# Side-chain changes in a minibinder against MraZ

The site on MraZ, a transcriptional regulator from Bacillota, posed a problem of mixed chemistry. Leucine, isoleucine and phenylalanine side chains lay among acidic residues and lysines, so a binder had to cover nonpolar surface while accommodating charges that are costly to remove from water. All structures and binding outcomes described here were computed by a predictive model rather than measured.

Target sequence: MLGRYDHTIDAKGRIIIPAKYREQMGDKFYVTRGLDECLFVYAPDEWEKFENHIKELPIGSKEARKINRFFFVGATDDEVDRQGRIMIPAHLREYAHLEKNVILAGVGNHLEIWDPATYDAKNNFDDIEDIAESMEGFSF

Starting 64-residue binder: DLIERLARIFRDSRSPEEIRRRVAELMGSPERAPLALFILAAVYAADGDRRARRRLYRLYQASS

Predicted starting complex, target first:
Amino acid sequence: MLGRYDHTIDAKGRIIIPAKYREQMGDKFYVTRGLDECLFVYAPDEWEKFENHIKELPIGSKEARKINRFFFVGATDDEVDRQGRIMIPAHLREYAHLEKNVILAGVGNHLEIWDPATYDAKNNFDDIEDIAESMEGFSF
Amino acid sequence: DLIERLARIFRDSRSPEEIRRRVAELMGSPERAPLALFILAAVYAADGDRRARRRLYRLYQASS
Repeated sequence: MLGRYDHTIDAKGRIIIPAKYREQMGDKFYVTRGLDECLFVYAPDEWEKFENHIKELPIGSKEARKINRFFFVGATDDEVDRQGRIMIPAHLREYAHLEKNVILAGVGNHLEIWDPATYDAKNNFDDIEDIAESMEGFSF
Repeated sequence: DLIERLARIFRDSRSPEEIRRRVAELMGSPERAPLALFILAAVYAADGDRRARRRLYRLYQASS
């Protein structure tokens, strides 16, 4: 999945999944917190791979509980409706600062949902910070 | 604790290449290094450290 799509969320929190993504991913989706104040959206097979990778980590129970609370306790699944929409629950919209206008981005094996202002800030400031840090004596 | 050791590598290394090398050594396999970076990013995300999360997630993406 590649590309960017500017889209809207309706008053009930529903967003259209474009047909080109549904053709590749199917009609059922899992939605969870992303790592940069966005949302991650997975097809079921990619969601299973994600769960299995986390489960196989040789980490302590404290870290496993943190990761489970971050990604899995608040996650939701939904099947598209007749108009090709899924519901984004309020707690996920609050996490990602989603309002009416959103960006839906394909990033290889999953989709991301972004607030446009957050997306622009992260891309611009991240590049500047990375450049500055790389110039500081080659520490990154 | 594995997470503390990964965090020390991230904190003390001078370059992305050094981080990848030391993480691969710690994990015993270069194939496990991207997963370790992703998990450390998730731990920092859960702790609210947005800058560390972002830098580690970029390293994960570059190593995939």

In the starting model, binder helix 3 laid L35, F38, I39, A42, V43 and A45 against a mostly nonpolar patch that included target L57, I67, F70 and F71. Arginines on helix 4 paired with acidic target residues. Each mutant was made from the best design so far, called the parent, and compared with it.

## R20F

R20F, in helix 2, left predicted affinity essentially unchanged. Binder R20 had no consistent contact with the target, so there was probably little to lose. The mutant could not be placed reliably, which left the role of the phenylalanine uncertain. The parent was kept.

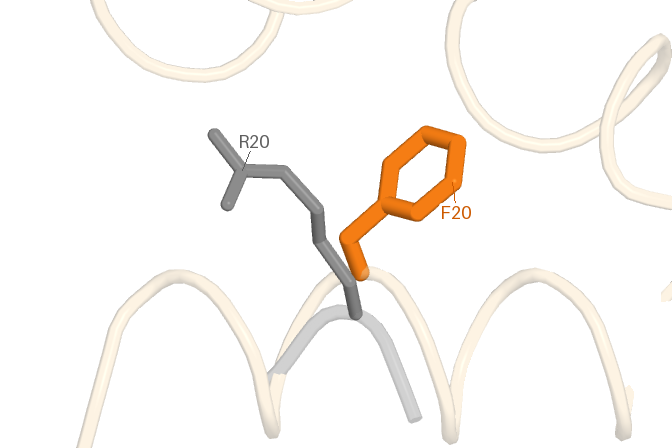
R20F, with the old side chain gray and the new one orange; target residues, blue in close-ups, are too distant to appear here. Dashes in these pictures mark polar contacts in a single prediction; only those that persist from model to model count as bonds in the text.

## A46L

With A46L, in helix 3, predicted affinity stayed about the same. The alanine had only grazed target K66 and F70, whereas the leucine packed against both. The added nonpolar contact brought no evident net benefit, and the change was not retained.

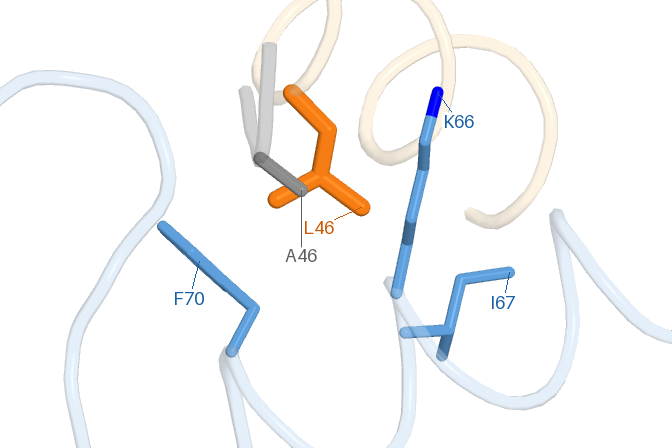
A46L beside target K66, I67 and F70.

## I39F, D47Q and R55N

Predicted affinity decreased when I39F and D47Q in helix 3 were combined with R55N in helix 4. In the parent, I39 touched target L57 and I67, while binder D47 and R55 formed salt bridges with target K66 and E133, respectively. No dependable model of the mutant complex emerged. Crowding by the new ring or loss of the charge pairs could have been responsible.

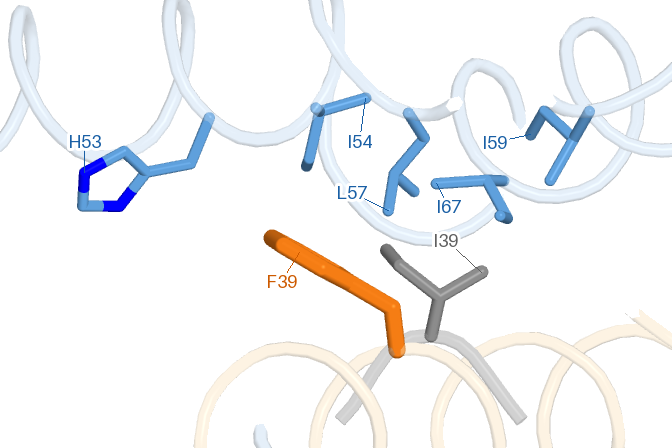
I39F with target H53, I54, L57, I59 and I67.

## A24V and I39V

The modelled interface improved with A24V in helix 2 and I39V in helix 3, and this mutant became the parent. Binder position 24 made no persistent target contact before or after. V39, one carbon smaller than isoleucine, kept its contact with target L57 but lost that with I67.

Elsewhere, binder A46 gained packing against target K66. Target D36 gained packing from binder Y57 and lost it from R53, and binder R54 separated from target D126. The smaller side chain may have let helix 3 settle differently, or V24 may have acted through the binder's fold; neither change was tested alone.

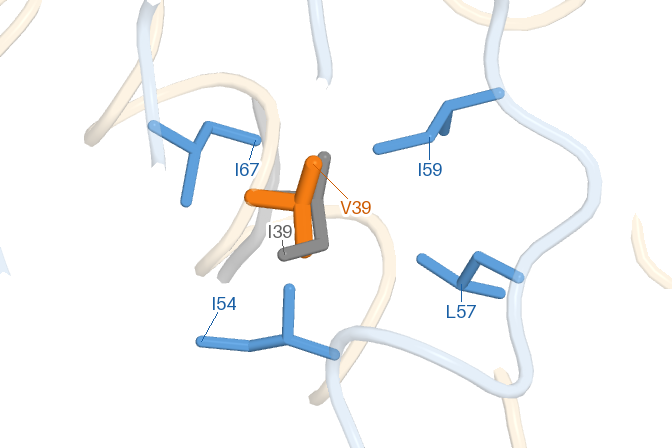
I39V with target I54, L57, I59 and I67.

## S15M and A45M

Pairing S15M in a loop with A45M in helix 3 gave much lower predicted affinity. Binder S15 had no regular target partner, whereas A45 rested on target F70. Methionine may have been too long for that spot, but the mutant's placement was unresolved and an effect of S15M could not be excluded.

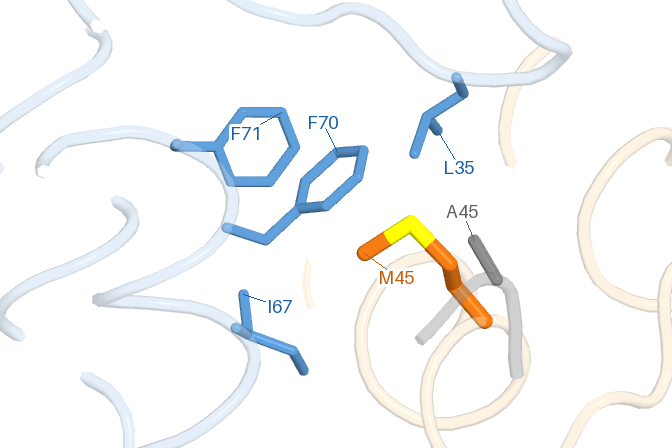
A45M near target L35, I67, F70 and F71.

## A36V

The single helix 3 change A36V caused a large decrease in predicted affinity. The alanine had made only marginal contact with target L57, and the mutant had no well-defined binding position. So light a contact did not explain the loss. The position may have had little spare room, and β-branched valine also suits a helix less well than alanine.

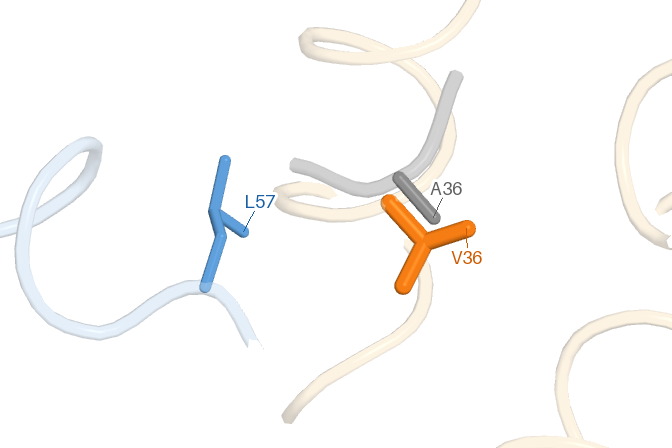
A36V next to target L57.

## V43L

Predicted affinity increased greatly with V43L, in helix 3, and the change was carried forward. The leucine kept valine's contacts with target E63 and I67 and also reached K66. Binder F38 gained packing against target I54, as did binder A46 against target F70, although binder R54 came near the like charge of target K122.

Leucine probably helped through its longer reach, since the carbon chains of lysine and glutamate offer nonpolar surface despite their charged tips. Its stronger preference for helices may also have contributed.

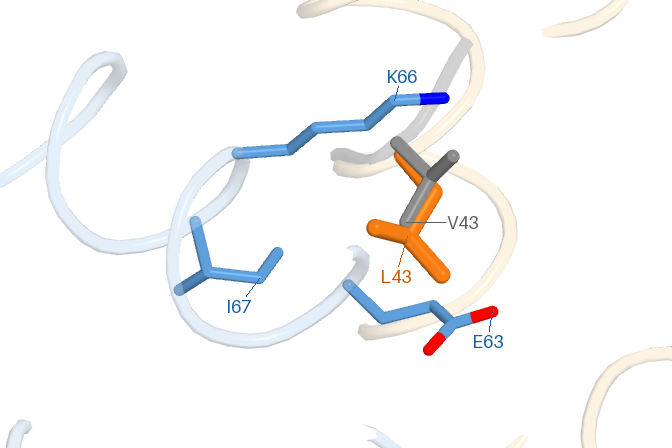
V43L with target E63, K66 and I67.

## P30L

The modelled interface deteriorated sharply with P30L, in helix 3. Neither residue contacted the target consistently, yet the binder shifted. Packing was lost between binder L2, A46 and Y57 and target L57, F70 and D36, respectively, while new contacts formed with target D127, E133 and G137. The effect appeared to be indirect, arising from how this particular mutant sat on the site.

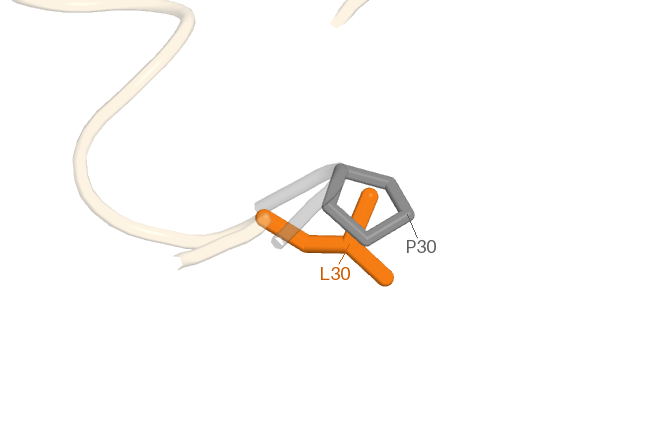
P30L, with no target residue near enough to be drawn.

## L35P, L43Y and A46T

A mutant carrying L35P, L43Y and A46T, all in helix 3, had far lower predicted affinity. Binder L35 had lain against target H53, E56 and L57, binder L43 against target E63, K66 and I67, and binder A46 against target F70. The new contacts could not be established. Proline lacks the amide hydrogen needed within a helix and was a plausible cause, but so were the bulky tyrosine and the β-branched threonine.

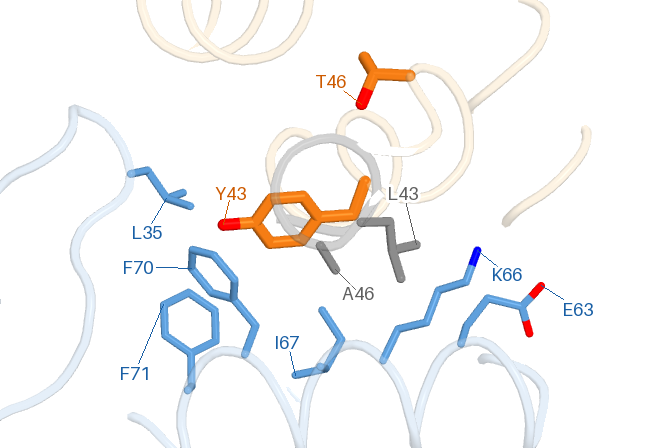
L43Y and A46T laid onto the parent's pose, with target residues including E63, K66, I67 and F70.

## Y57G

Y57G, in helix 4, decreased predicted affinity severely. The tyrosine had packed against target L35 and D36, and without it the binder could not be positioned with confidence. Glycine removed the ring and made the backbone more flexible, so both lost packing and a less stable helix probably mattered.

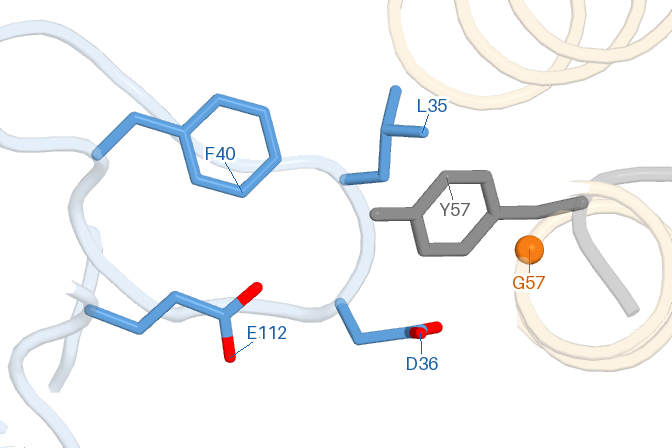
Y57G with target L35, D36, F40 and E112.

## L2R and R54P

Predicted affinity was much lower after L2R in helix 1 and R54P in helix 4. Binder L2 had covered target L57 and P58, and binder R54 had formed a salt bridge with target E129 while lying near K122. The mutant's arrangement was uncertain. Either a charge at a nonpolar contact or a proline within a helix could account for the loss.

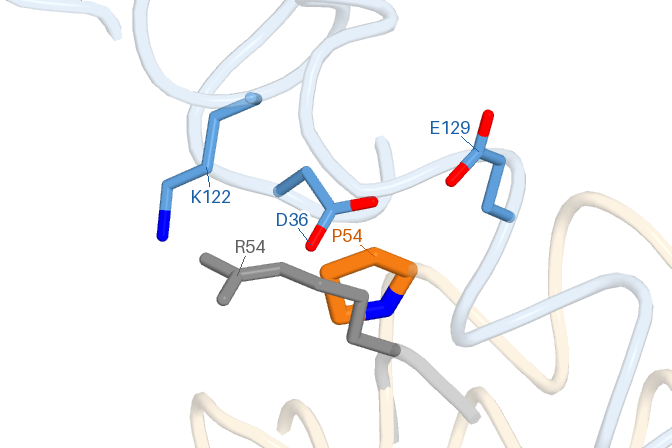
R54P with target D36, K122 and E129.

## R50H

R50H, in helix 4, made no appreciable difference to predicted affinity. The arginine's salt bridge with target E37 disappeared, and the histidine found no lasting partner. That charge pair apparently contributed little, as is common when water competes for both charges. The parent retained R50.

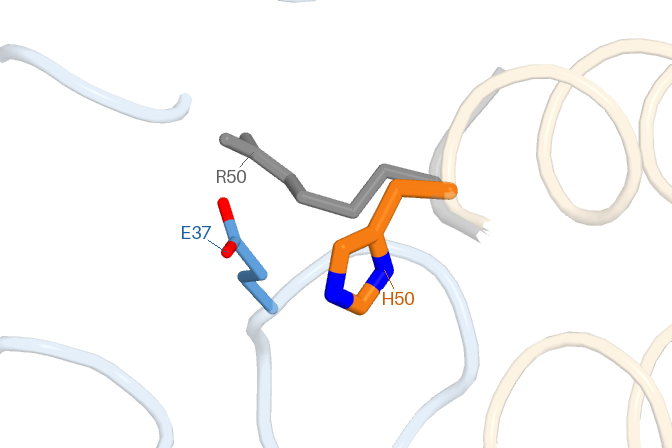
R50H and target E37.

## F38W, L43N and Y57M

With F38W and L43N in helix 3 and Y57M in helix 4, the modelled interface deteriorated greatly. Binder F38 had nestled among target L35, F40, F50, I54 and F71, and the mutant yielded no trustworthy pose. Tryptophan may have overfilled that pocket. Polar asparagine was also a poor match for target I67, and methionine lacked the ring that had met target L35 and D36, so no single cause could be assigned.

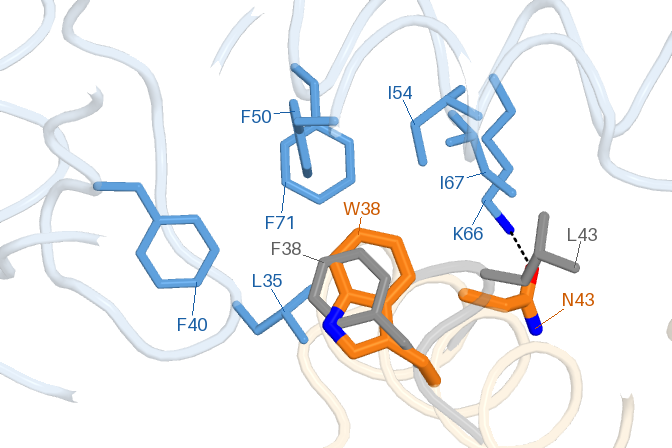
F38W and L43N among target L35, F40, F50, I54, K66, I67 and F71.

## A36E, F38Y and L43F

Together, the helix 3 changes A36E, F38Y and L43F produced a steep decrease in predicted affinity. The mutant's own contacts were undetermined. In the parent's geometry, the changes would have put a charge near target L57, a hydroxyl in the nonpolar pocket and a rigid ring beside target K66 and I67. Any of these could have disturbed the fit.

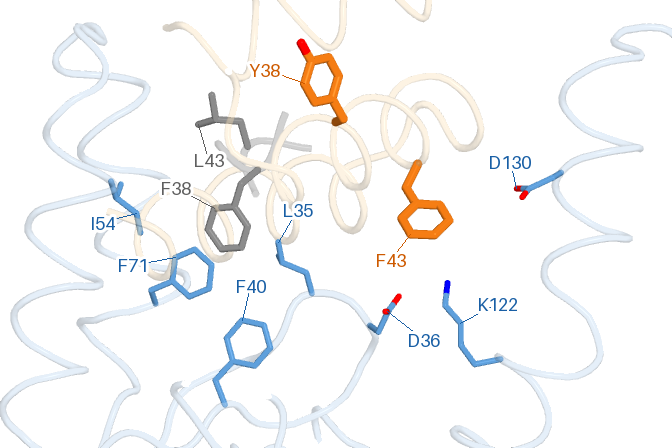
L43F and F38Y superimposed on the parent's pose, with target residues including L35, F40, I54 and F71.

## A36M

Predicted affinity was far lower for A36M, in helix 3. The alanine had just brushed target L57, and the mutant could not be reliably located on the target. Because methionine is unbranched and favors helices, limited room at binder position 36 explained this result and A36V together better than helix preference did.

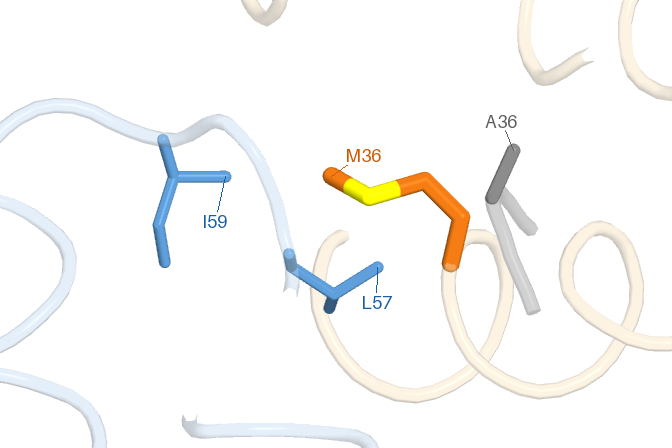
A36M beside target L57 and I59.

## A45L and D47S

The combination of A45L and D47S in helix 3 made the modelled interface deteriorate substantially. It enlarged the side chain facing target F70 and removed the charge that had paired with target K66. No clear binding arrangement was obtained. The outcome resembled that of the A45M mutant, consistent with crowding, although the missing salt bridge was another possible cause.

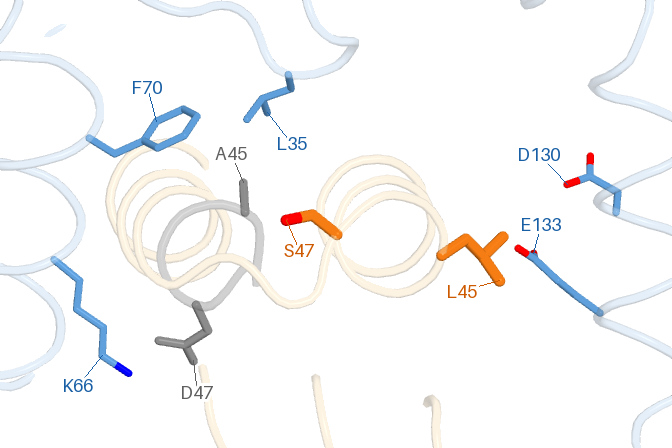
A45L and D47S laid onto the parent's pose, with target L35, K66, F70, D130 and E133.

## R20F, P30L and R53E

Predicted affinity was higher with R20F in helix 2, P30L in helix 3 and R53E in helix 4, and all three passed into the new parent. Neither F20 nor L30 engaged the target consistently. Binder R53 had packed against target L35, hydrogen-bonded to its backbone and formed a salt bridge with target D36. E53 instead hydrogen-bonded to the backbone of D36, close to that residue's like charge. Binder R50 gained packing against target E37, and binder L2 lost contact with target L57.

These contacts did not readily explain the gain. Alone, in earlier parents, R20F had been neutral and P30L strongly unfavorable, which suggested that the changes depended on their context. R53E was never isolated and could not be given the credit.

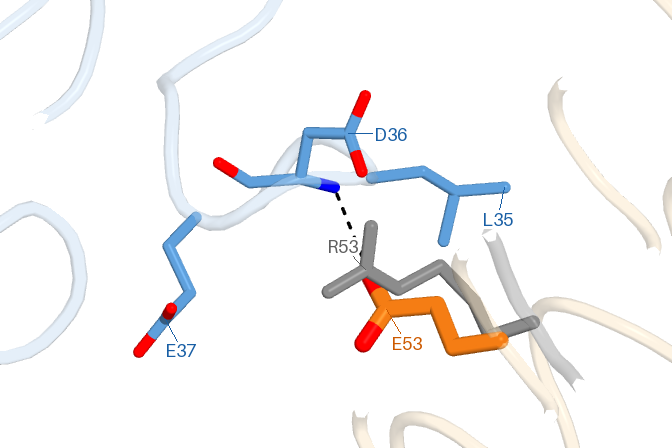
R53E with target L35, D36 and E37.

## A45I and R58N

A45I in helix 3 and R58N in helix 4 jointly decreased predicted affinity by a wide margin. Binder A45 had contacted target F70, while binder R58 had formed a salt bridge with target D36 and a hydrogen bond to the backbone of target K122. The mutant complex was too uncertain to interpret. Isoleucine may have crowded F70, and the short, neutral asparagine could not have kept the salt bridge.

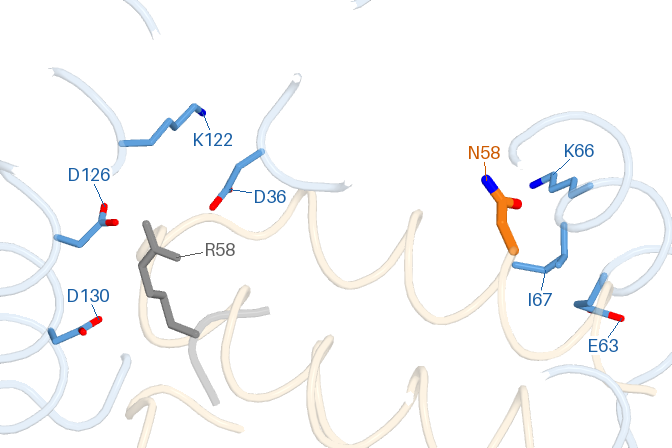
R58N superimposed on the parent's pose, with target residues including D36, K122, D126 and D130.

## R20F, A24V, P30L, I39V, V43L and R53E combined

The best design carried these six changes. Its predicted affinity was far higher than that of the starting binder, and its interface was modelled with confidence.

Final sequence: DLIERLARIFRDSRSPEEIFRRVVELMGSLERAPLALFVLAALYAADGDRRAERRLYRLYQASS

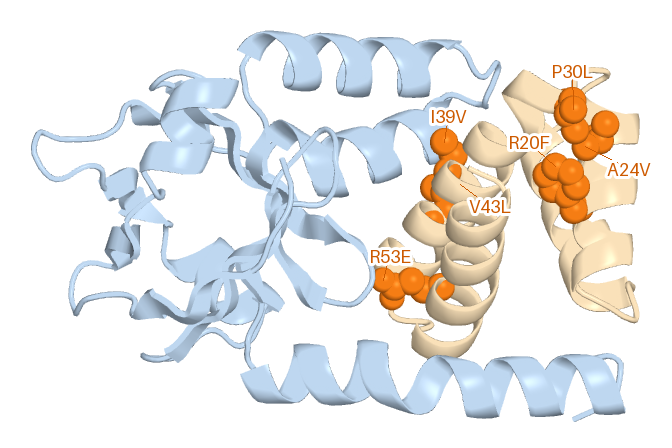
The whole final complex, with the target pale blue, the binder pale orange and the side chains that differ from the start as orange spheres.

Overall, the predictions favored a closely fitted nonpolar face on binder helix 3. F38 sat among target F40, F50 and F71, and binder L35 and V39 covered target L57. Leucine at binder position 43, spanning target E63, K66 and I67, gave the only gain traceable to a single change. Alanine was preferred at position 36, and probably at 45, although larger residues there were tried only alongside other changes. Position 46 tolerated leucine.

On helix 4, the predictions favored keeping Y57 against target L35 and D36. Charge pairs were a less dependable guide: the salt bridges of binder R50 and R53 could be given up in the mutants tested, whereas binder D47 and R58 were replaced only in combinations with lower predicted affinity. The models argued against extra bulk at binder positions 36 and 45 and against glycine at 57. Less conclusively, because the changes came in groups, they also disfavored proline within the contacting helices, a charge at position 2, larger or more polar rings at 38, aromatic residues at 39 or 43, and a polar side chain at 43.